The target was a VOC family protein from the Telluria group.

Target sequence: MRTASGEFYDRIESAFLMMAPVKITIPVSDYEKVERYYKDVLQFELQEDLFFLPNGARDVALKLLIVDAASRETSPPRRHFPIFSFLLHSNFMSYCDKLMSRGAVFESVISHPGGYYALLSDPEGNQFEVECENFDEVNKGVDPFSWPFYKRY

Starting minibinder sequence: MIRIKTVIKIDVDEEELYEKADLFYERLKERLPDADVSVEVEDGKLVIEFEADDEEDVKRFRRAEREIFKELDYQGLDIISFVEEVEED

Predicted complex (target, then binder):
Amino acid sequence: MRTASGEFYDRIESAFLMMAPVKITIPVSDYEKVERYYKDVLQFELQEDLFFLPNGARDVALKLLIVDAASRETSPPRRHFPIFSFLLHSNFMSYCDKLMSRGAVFESVISHPGGYYALLSDPEGNQFEVECENFDEVNKGVDPFSWPFYKRY
Amino acid sequence: MIRIKTVIKIDVDEEELYEKADLFYERLKERLPDADVSVEVEDGKLVIEFEADDEEDVKRFRRAEREIFKELDYQGLDIISFVEEVEED
Repeated sequence: MRTASGEFYDRIESAFLMMAPVKITIPVSDYEKVERYYKDVLQFELQEDLFFLPNGARDVALKLLIVDAASRETSPPRRHFPIFSFLLHSNFMSYCDKLMSRGAVFESVISHPGGYYALLSDPEGNQFEVECENFDEVNKGVDPFSWPFYKRY
Repeated sequence: MIRIKTVIKIDVDEEELYEKADLFYERLKERLPDADVSVEVEDGKLVIEFEADDEEDVKRFRRAEREIFKELDYQGLDIISFVEEVEED
């Protein structure tokens, strides 16, 4: 127990007041490949072994956990079952277009009366979702109808 | 007064369609406990009718609509149409 350096470790109060981020564990077999995806394709911010959204928030983190591929018990694909989701404020179609240009794999992109969402897969098939409640203004240079996985309802 | 009618056609049998109607009614009442909302099966389609006093209730309804859409999609169902009509008095 260390209290001599001016650090206050009130164990009870520290347990309630020192909040670590909520961690979402993502199973991976090839850690380096998936790490590059989250870092380079999604451009999430890496701090030690935790990934954060590139918006400065630190209350939720993704942690890549190495698992033996055999122990994952991969069922036939769970269609449309995201492990995590994040919400964009605006510019959904432009964001999707940028991710595609960096090599992201989209399962679907949907426009419907309640907004937009997209379902994506990381390199090992872990699915995640991006949503946006605000419809894009007129968007020049991005044509979602050219995407084979896009549907407007 | 704002009225919204949403008509959803999905590729399921009639028994499952009635089950979806009951489920979606419960979803809507969870988010909009005081709202005048109904979910019925008409001519093989789900018909949601909603009345709101203000835009905040419409916003809550639109969020519930998005969750309903995602639930159908993530179950792997073929959503044939999802059409919304809005009337404002």

Every structure and every change in binding described here was predicted by computation, not measured.

We began with K9E, in the binder's first strand, where K9 had no lasting contact with the target. Versus the working design, at this point the starting sequence, the variant was predicted to be a far weaker binder. It could not be placed reliably on the target, and the contacts did not explain why.

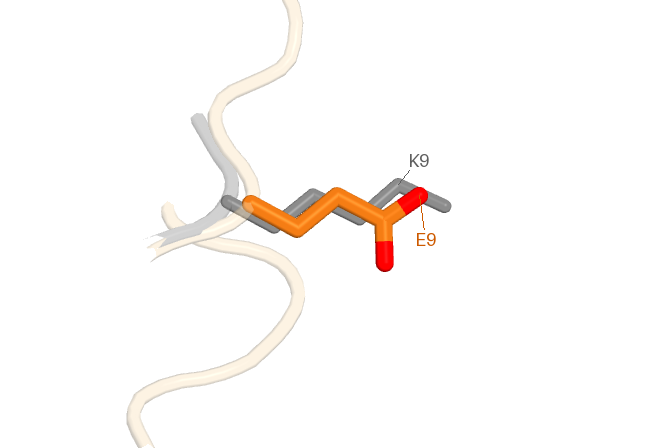
K9E overlaid on the earlier pose, with the old side chain gray, the new one orange and no target residue (blue in these close-ups) near enough to draw. Dashes in these pictures mark polar contacts in a single prediction; only those that persist from model to model count as bonds in the text.

D73N changed an aspartate in the binder's second helix that hydrogen bonded to the target's Y117. The mutation appeared highly beneficial to predicted binding, and it entered the working design. N73 only grazed target residues R79, H80 and Y117, but the binder's E65 gained packing and a hydrogen bond with H112, and its R66 reached G115. Removing the charge may have let the helix settle better.

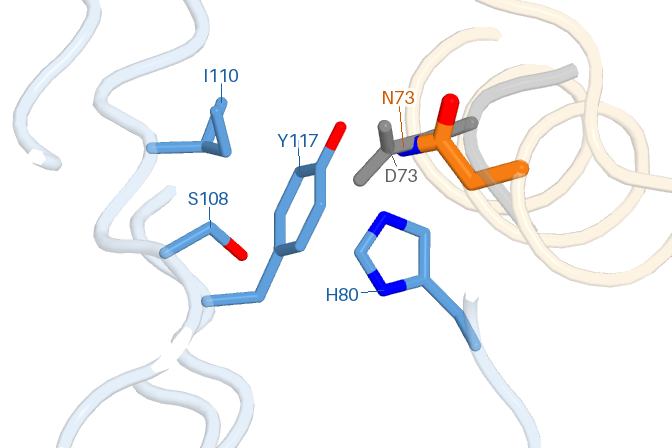
D73N with target residues H80, S108, I110 and Y117.

R62L replaced an arginine in the same helix that rested against the target's P113. Computed binding showed a large loss relative to the working design. No dependable binding mode emerged, so a shorter, purely hydrophobic side chain apparently could not stand in for arginine.

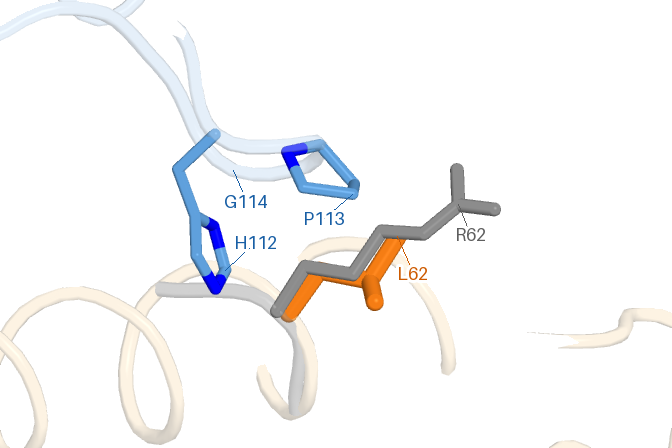
R62L overlaid on the earlier pose, with target residues H112, P113 and G114.

E65D shortened the binder glutamate that lay against the target's H112 and hydrogen bonded to it. With this mutation, the target was expected to be held more tightly, and it was carried forward. D65 kept both interactions, while the binder's R66 gained hydrogen bonds to the backbone of Y116 and C132 and its F69 packed against Y117. The shorter acid probably seated these neighbours better.

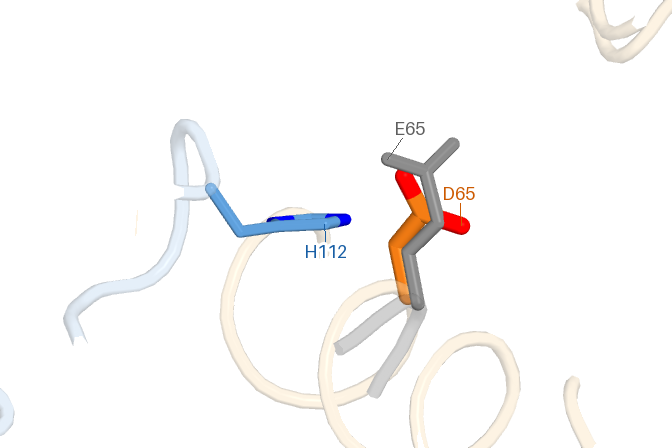
E65D with target residue H112.

D65V then replaced that aspartate, still paired with the target's H112. Versus the working design, this variant was modelled as much the weaker binder. Valine touched P113 instead, and the binder's R62 lost P113 while its R66 lost G115 and the bond to Y116, despite some new packing elsewhere. A nonpolar, branched residue seemed a poor partner for the histidine, and it also suits a helix poorly.

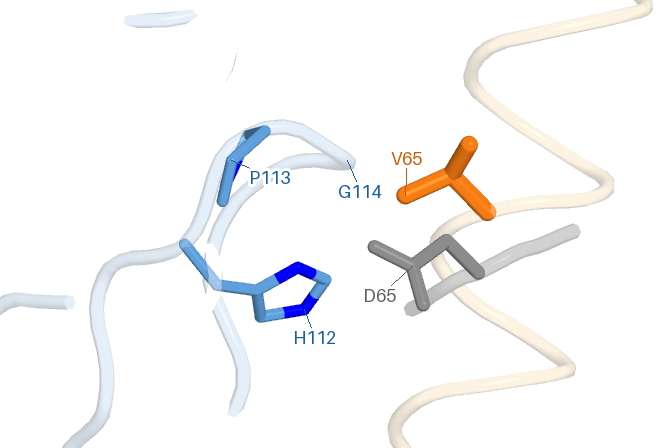
D65V with target residues H112, P113 and G114.

Y74F removed the hydroxyl from a binder tyrosine that nestled among the target's H80, P82, Y117, L119 and E129, hydrogen bonding to E129 and, backbone to backbone, to H80. The mutation appeared severely detrimental to predicted binding. The variant had no trustworthy placement, and since only the hydroxyl was gone, its bond to E129 was probably important.

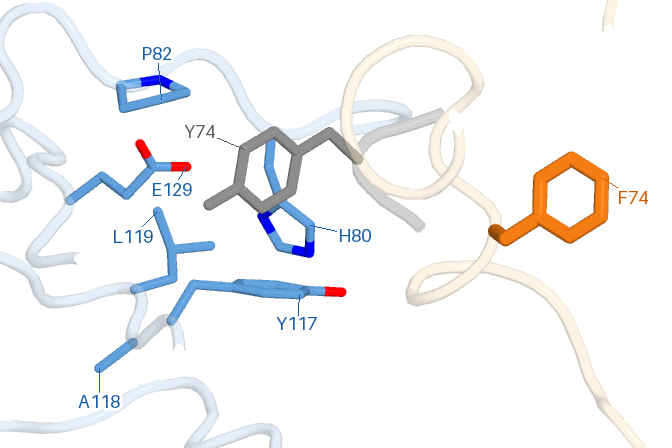
Y74F overlaid on the earlier pose, with target residues H80, P82, Y117, A118, L119 and E129.

R66K altered a binder arginine that lay across the target's H112, G114, G115 and Y117, formed a salt bridge with E131 and bonded to the backbone of Y116 and C132. The predicted result was parity with the working design, which kept its arginine. Lysine preserved the packing and salt bridge without the backbone bonds, suggesting that length and positive charge mattered most.

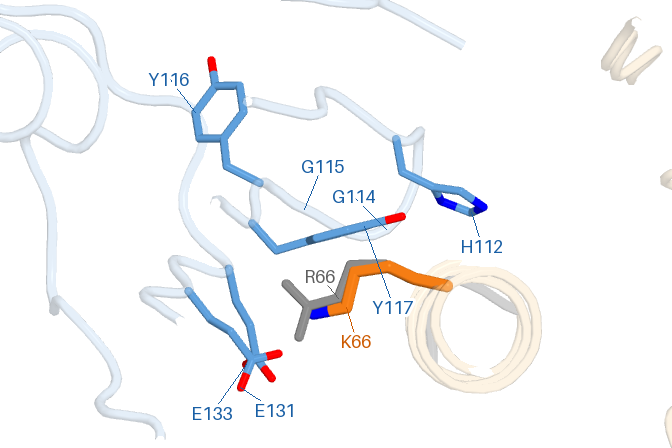
R66K with target residues H112, G114, G115, Y116, Y117, E131 and E133.

I79D put an acid in a binder loop, where isoleucine leaned on the target's Y153. The target was expected to be held about equally tightly, and the mutation was not kept. D79 found no regular partner, so the isoleucine's packing probably contributed little.

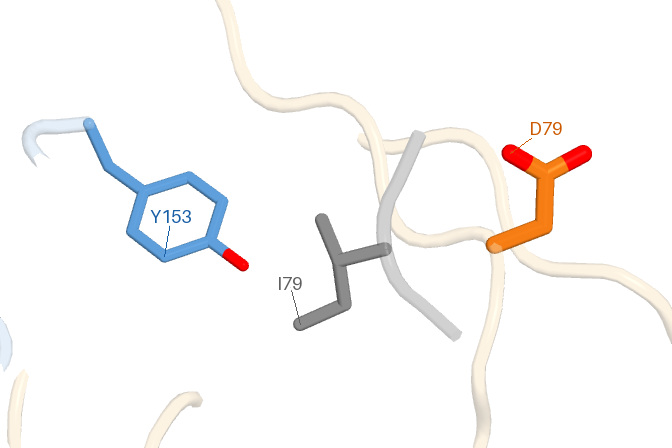
I79D with target residue Y153.

Back in the helix, E67Y replaced a binder glutamate that sat near the like charge of the target's E131. Versus the working design, the variant was predicted to bind far more weakly. Its position on the target was uncertain, and the contacts gave no explanation, since removing a repulsion would ordinarily help.

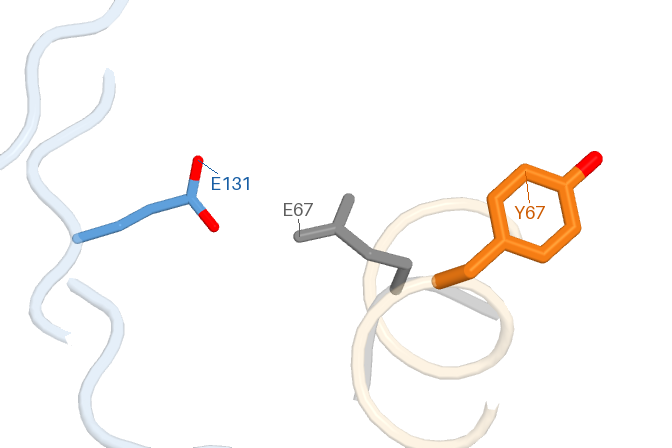
E67Y with target residue E131.

Q75W enlarged a binder helix residue that only brushed the target's R78 and R79. It appeared inconsequential for computed binding and was set aside. Tryptophan packed against the target's F81, but the binder's Y74 lost L119, its F69 lost Y117 and its F82 lost H112. Gains and losses may have cancelled.

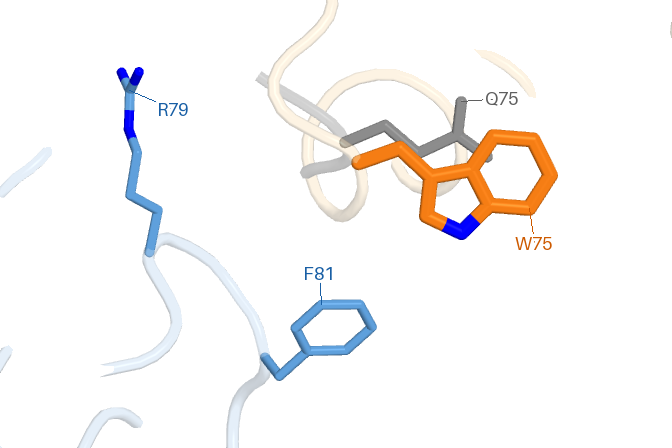
Q75W with target residues R79 and F81.

N73H returned to the binder asparagine, now lightly touching the target's H80 and Y117. Predicted binding showed a gain, and this variant became the working design. Histidine both packed against Y117 and hydrogen bonded to it, and the backbone of the binder's G76 bonded to R78, although D65 lost its hydrogen bond to H112. The ring probably restored the bond to Y117 without aspartate's negative charge.

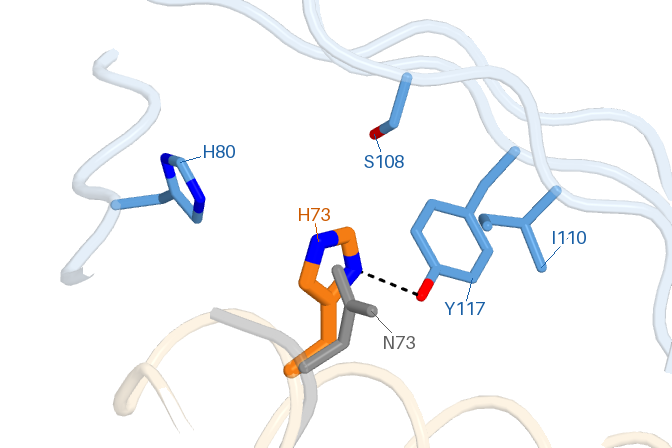
N73H with target residues H80, S108, I110 and Y117.

K70R changed a binder helix lysine that lay against the target's Y117 and E129 and made salt bridges with E129 and E131. The modelled grip on the target was about the same, so lysine stayed. Arginine reproduced those contacts, and either long cation seemed to suit this acidic patch.

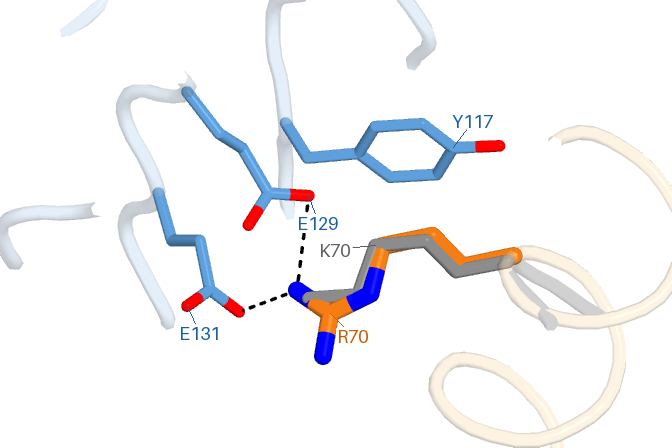
K70R with target residues Y117, E129 and E131.

R66T put a short side chain in place of the binder arginine spanning the target's H112, G114, G115, Y117 and E131. Versus the working design, this was predicted to be a much weaker binder. No reliable complex was found. Unlike lysine, threonine presumably lacked both the reach to cover that surface and the charge to pair with E131.

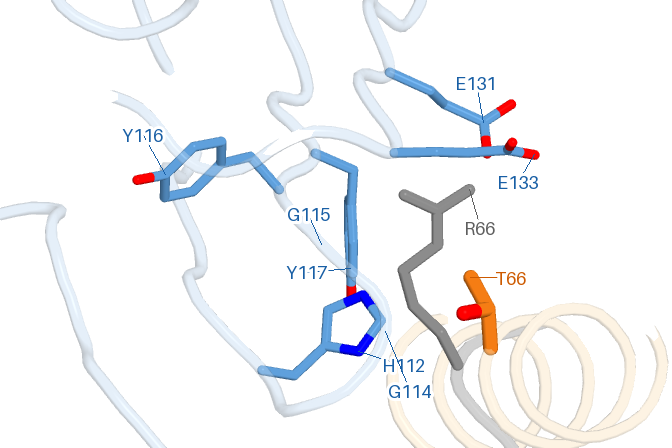
R66T with target residues H112, G114, G115, Y116, Y117, E131 and E133.

F69Y added a hydroxyl to the binder ring that sat against the target's H112, Y117 and Y153. It appeared to make little difference to predicted binding and was not adopted. Tyrosine kept H112 and Y153 but left Y117, while the binder's R66 traded its bonds to Y116 and C132 for ones to G114 and E133. The site seemed to accommodate either ring.

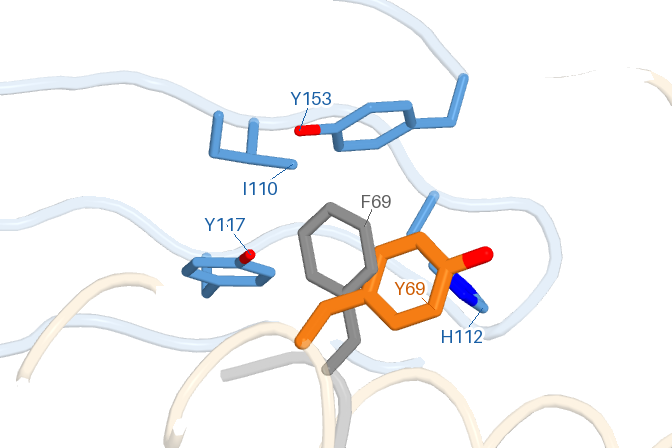
F69Y with target residues I110, H112, Y117 and Y153.

Y74R offered a positive charge in place of the binder tyrosine that bonded to the target's E129 amid H80, P82, Y117 and L119. The computed result was a large loss against the working design. Arginine formed a salt bridge with E129 and still touched H80 and P82, but lost Y117, L119 and the backbone bond to H80. Taken with Y74F, this suggested that the site needed both ring and hydroxyl.

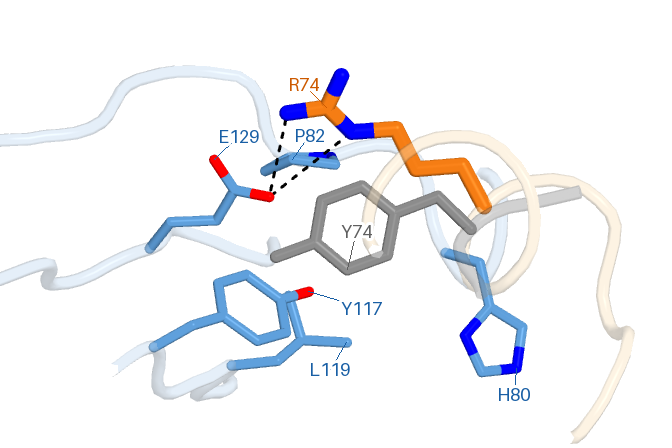
Y74R with target residues H80, P82, Y117, L119 and E129.

R63M removed the charge from a binder helix arginine that packed against the target's E133 and formed a salt bridge with it. The target was expected to be held just as tightly, and arginine remained. Methionine kept the packing alone, so the salt bridge probably added little.

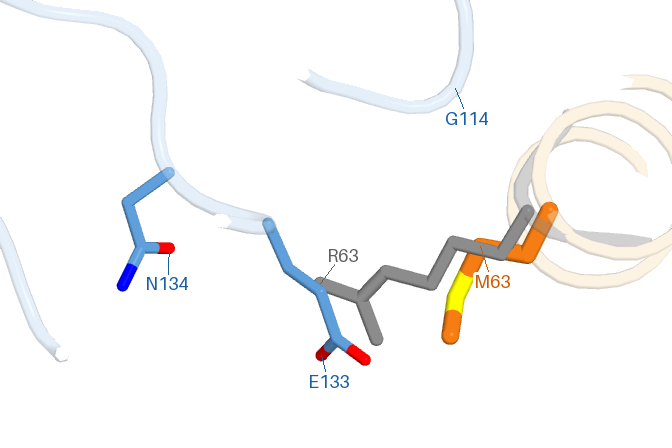
R63M with target residues G114, E133 and N134.

R66K was tried again, now alongside the binder's H73, with the arginine still bonded to the target's Y116, C132 and E131. Versus the working design, it was predicted to be an equally good binder and was not kept. Lysine again retained the packing and the E131 salt bridge, supporting the inference that the backbone bonds were dispensable.

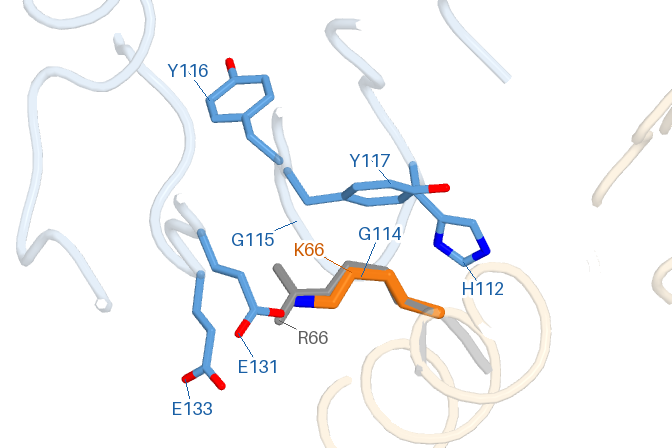
R66K with target residues H112, G114, G115, Y116, Y117, E131 and E133.

The best design overall differed from the start by E65D and D73H, the latter reached through asparagine. It was predicted to bind far better than the starting design, with a confidently modelled interface.

Final sequence: MIRIKTVIKIDVDEEELYEKADLFYERLKERLPDADVSVEVEDGKLVIEFEADDEEDVKRFRRADREIFKELHYQGLDIISFVEEVEED

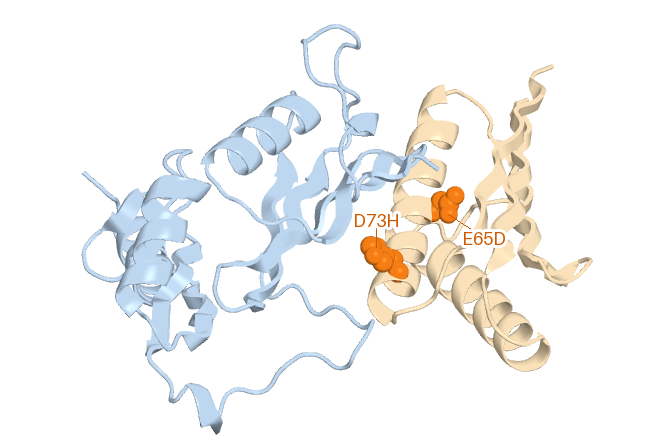
The final complex, with the target pale blue, the binder pale orange and the side chains that differ from the start as orange spheres.

What the predictions favored for this target was a helix laid across its H112, Y117, E129 and E131. On the binder, position 74 needed tyrosine, and position 66 a long cation, either arginine or lysine. Either cation also served at 70, and phenylalanine or tyrosine at 69. Position 73 did best with histidine against the target's Y117, and position 65 with aspartate against its H112. Binder positions 63, 75 and 79 tolerated the mutations tried.

The predictions argued against aspartate at 73, valine at 65, threonine at 66, and phenylalanine or arginine at 74. They also favored leaving the binder's K9, R62 and E67 alone, since the one mutation tried at each was costly, however modest its contacts had looked.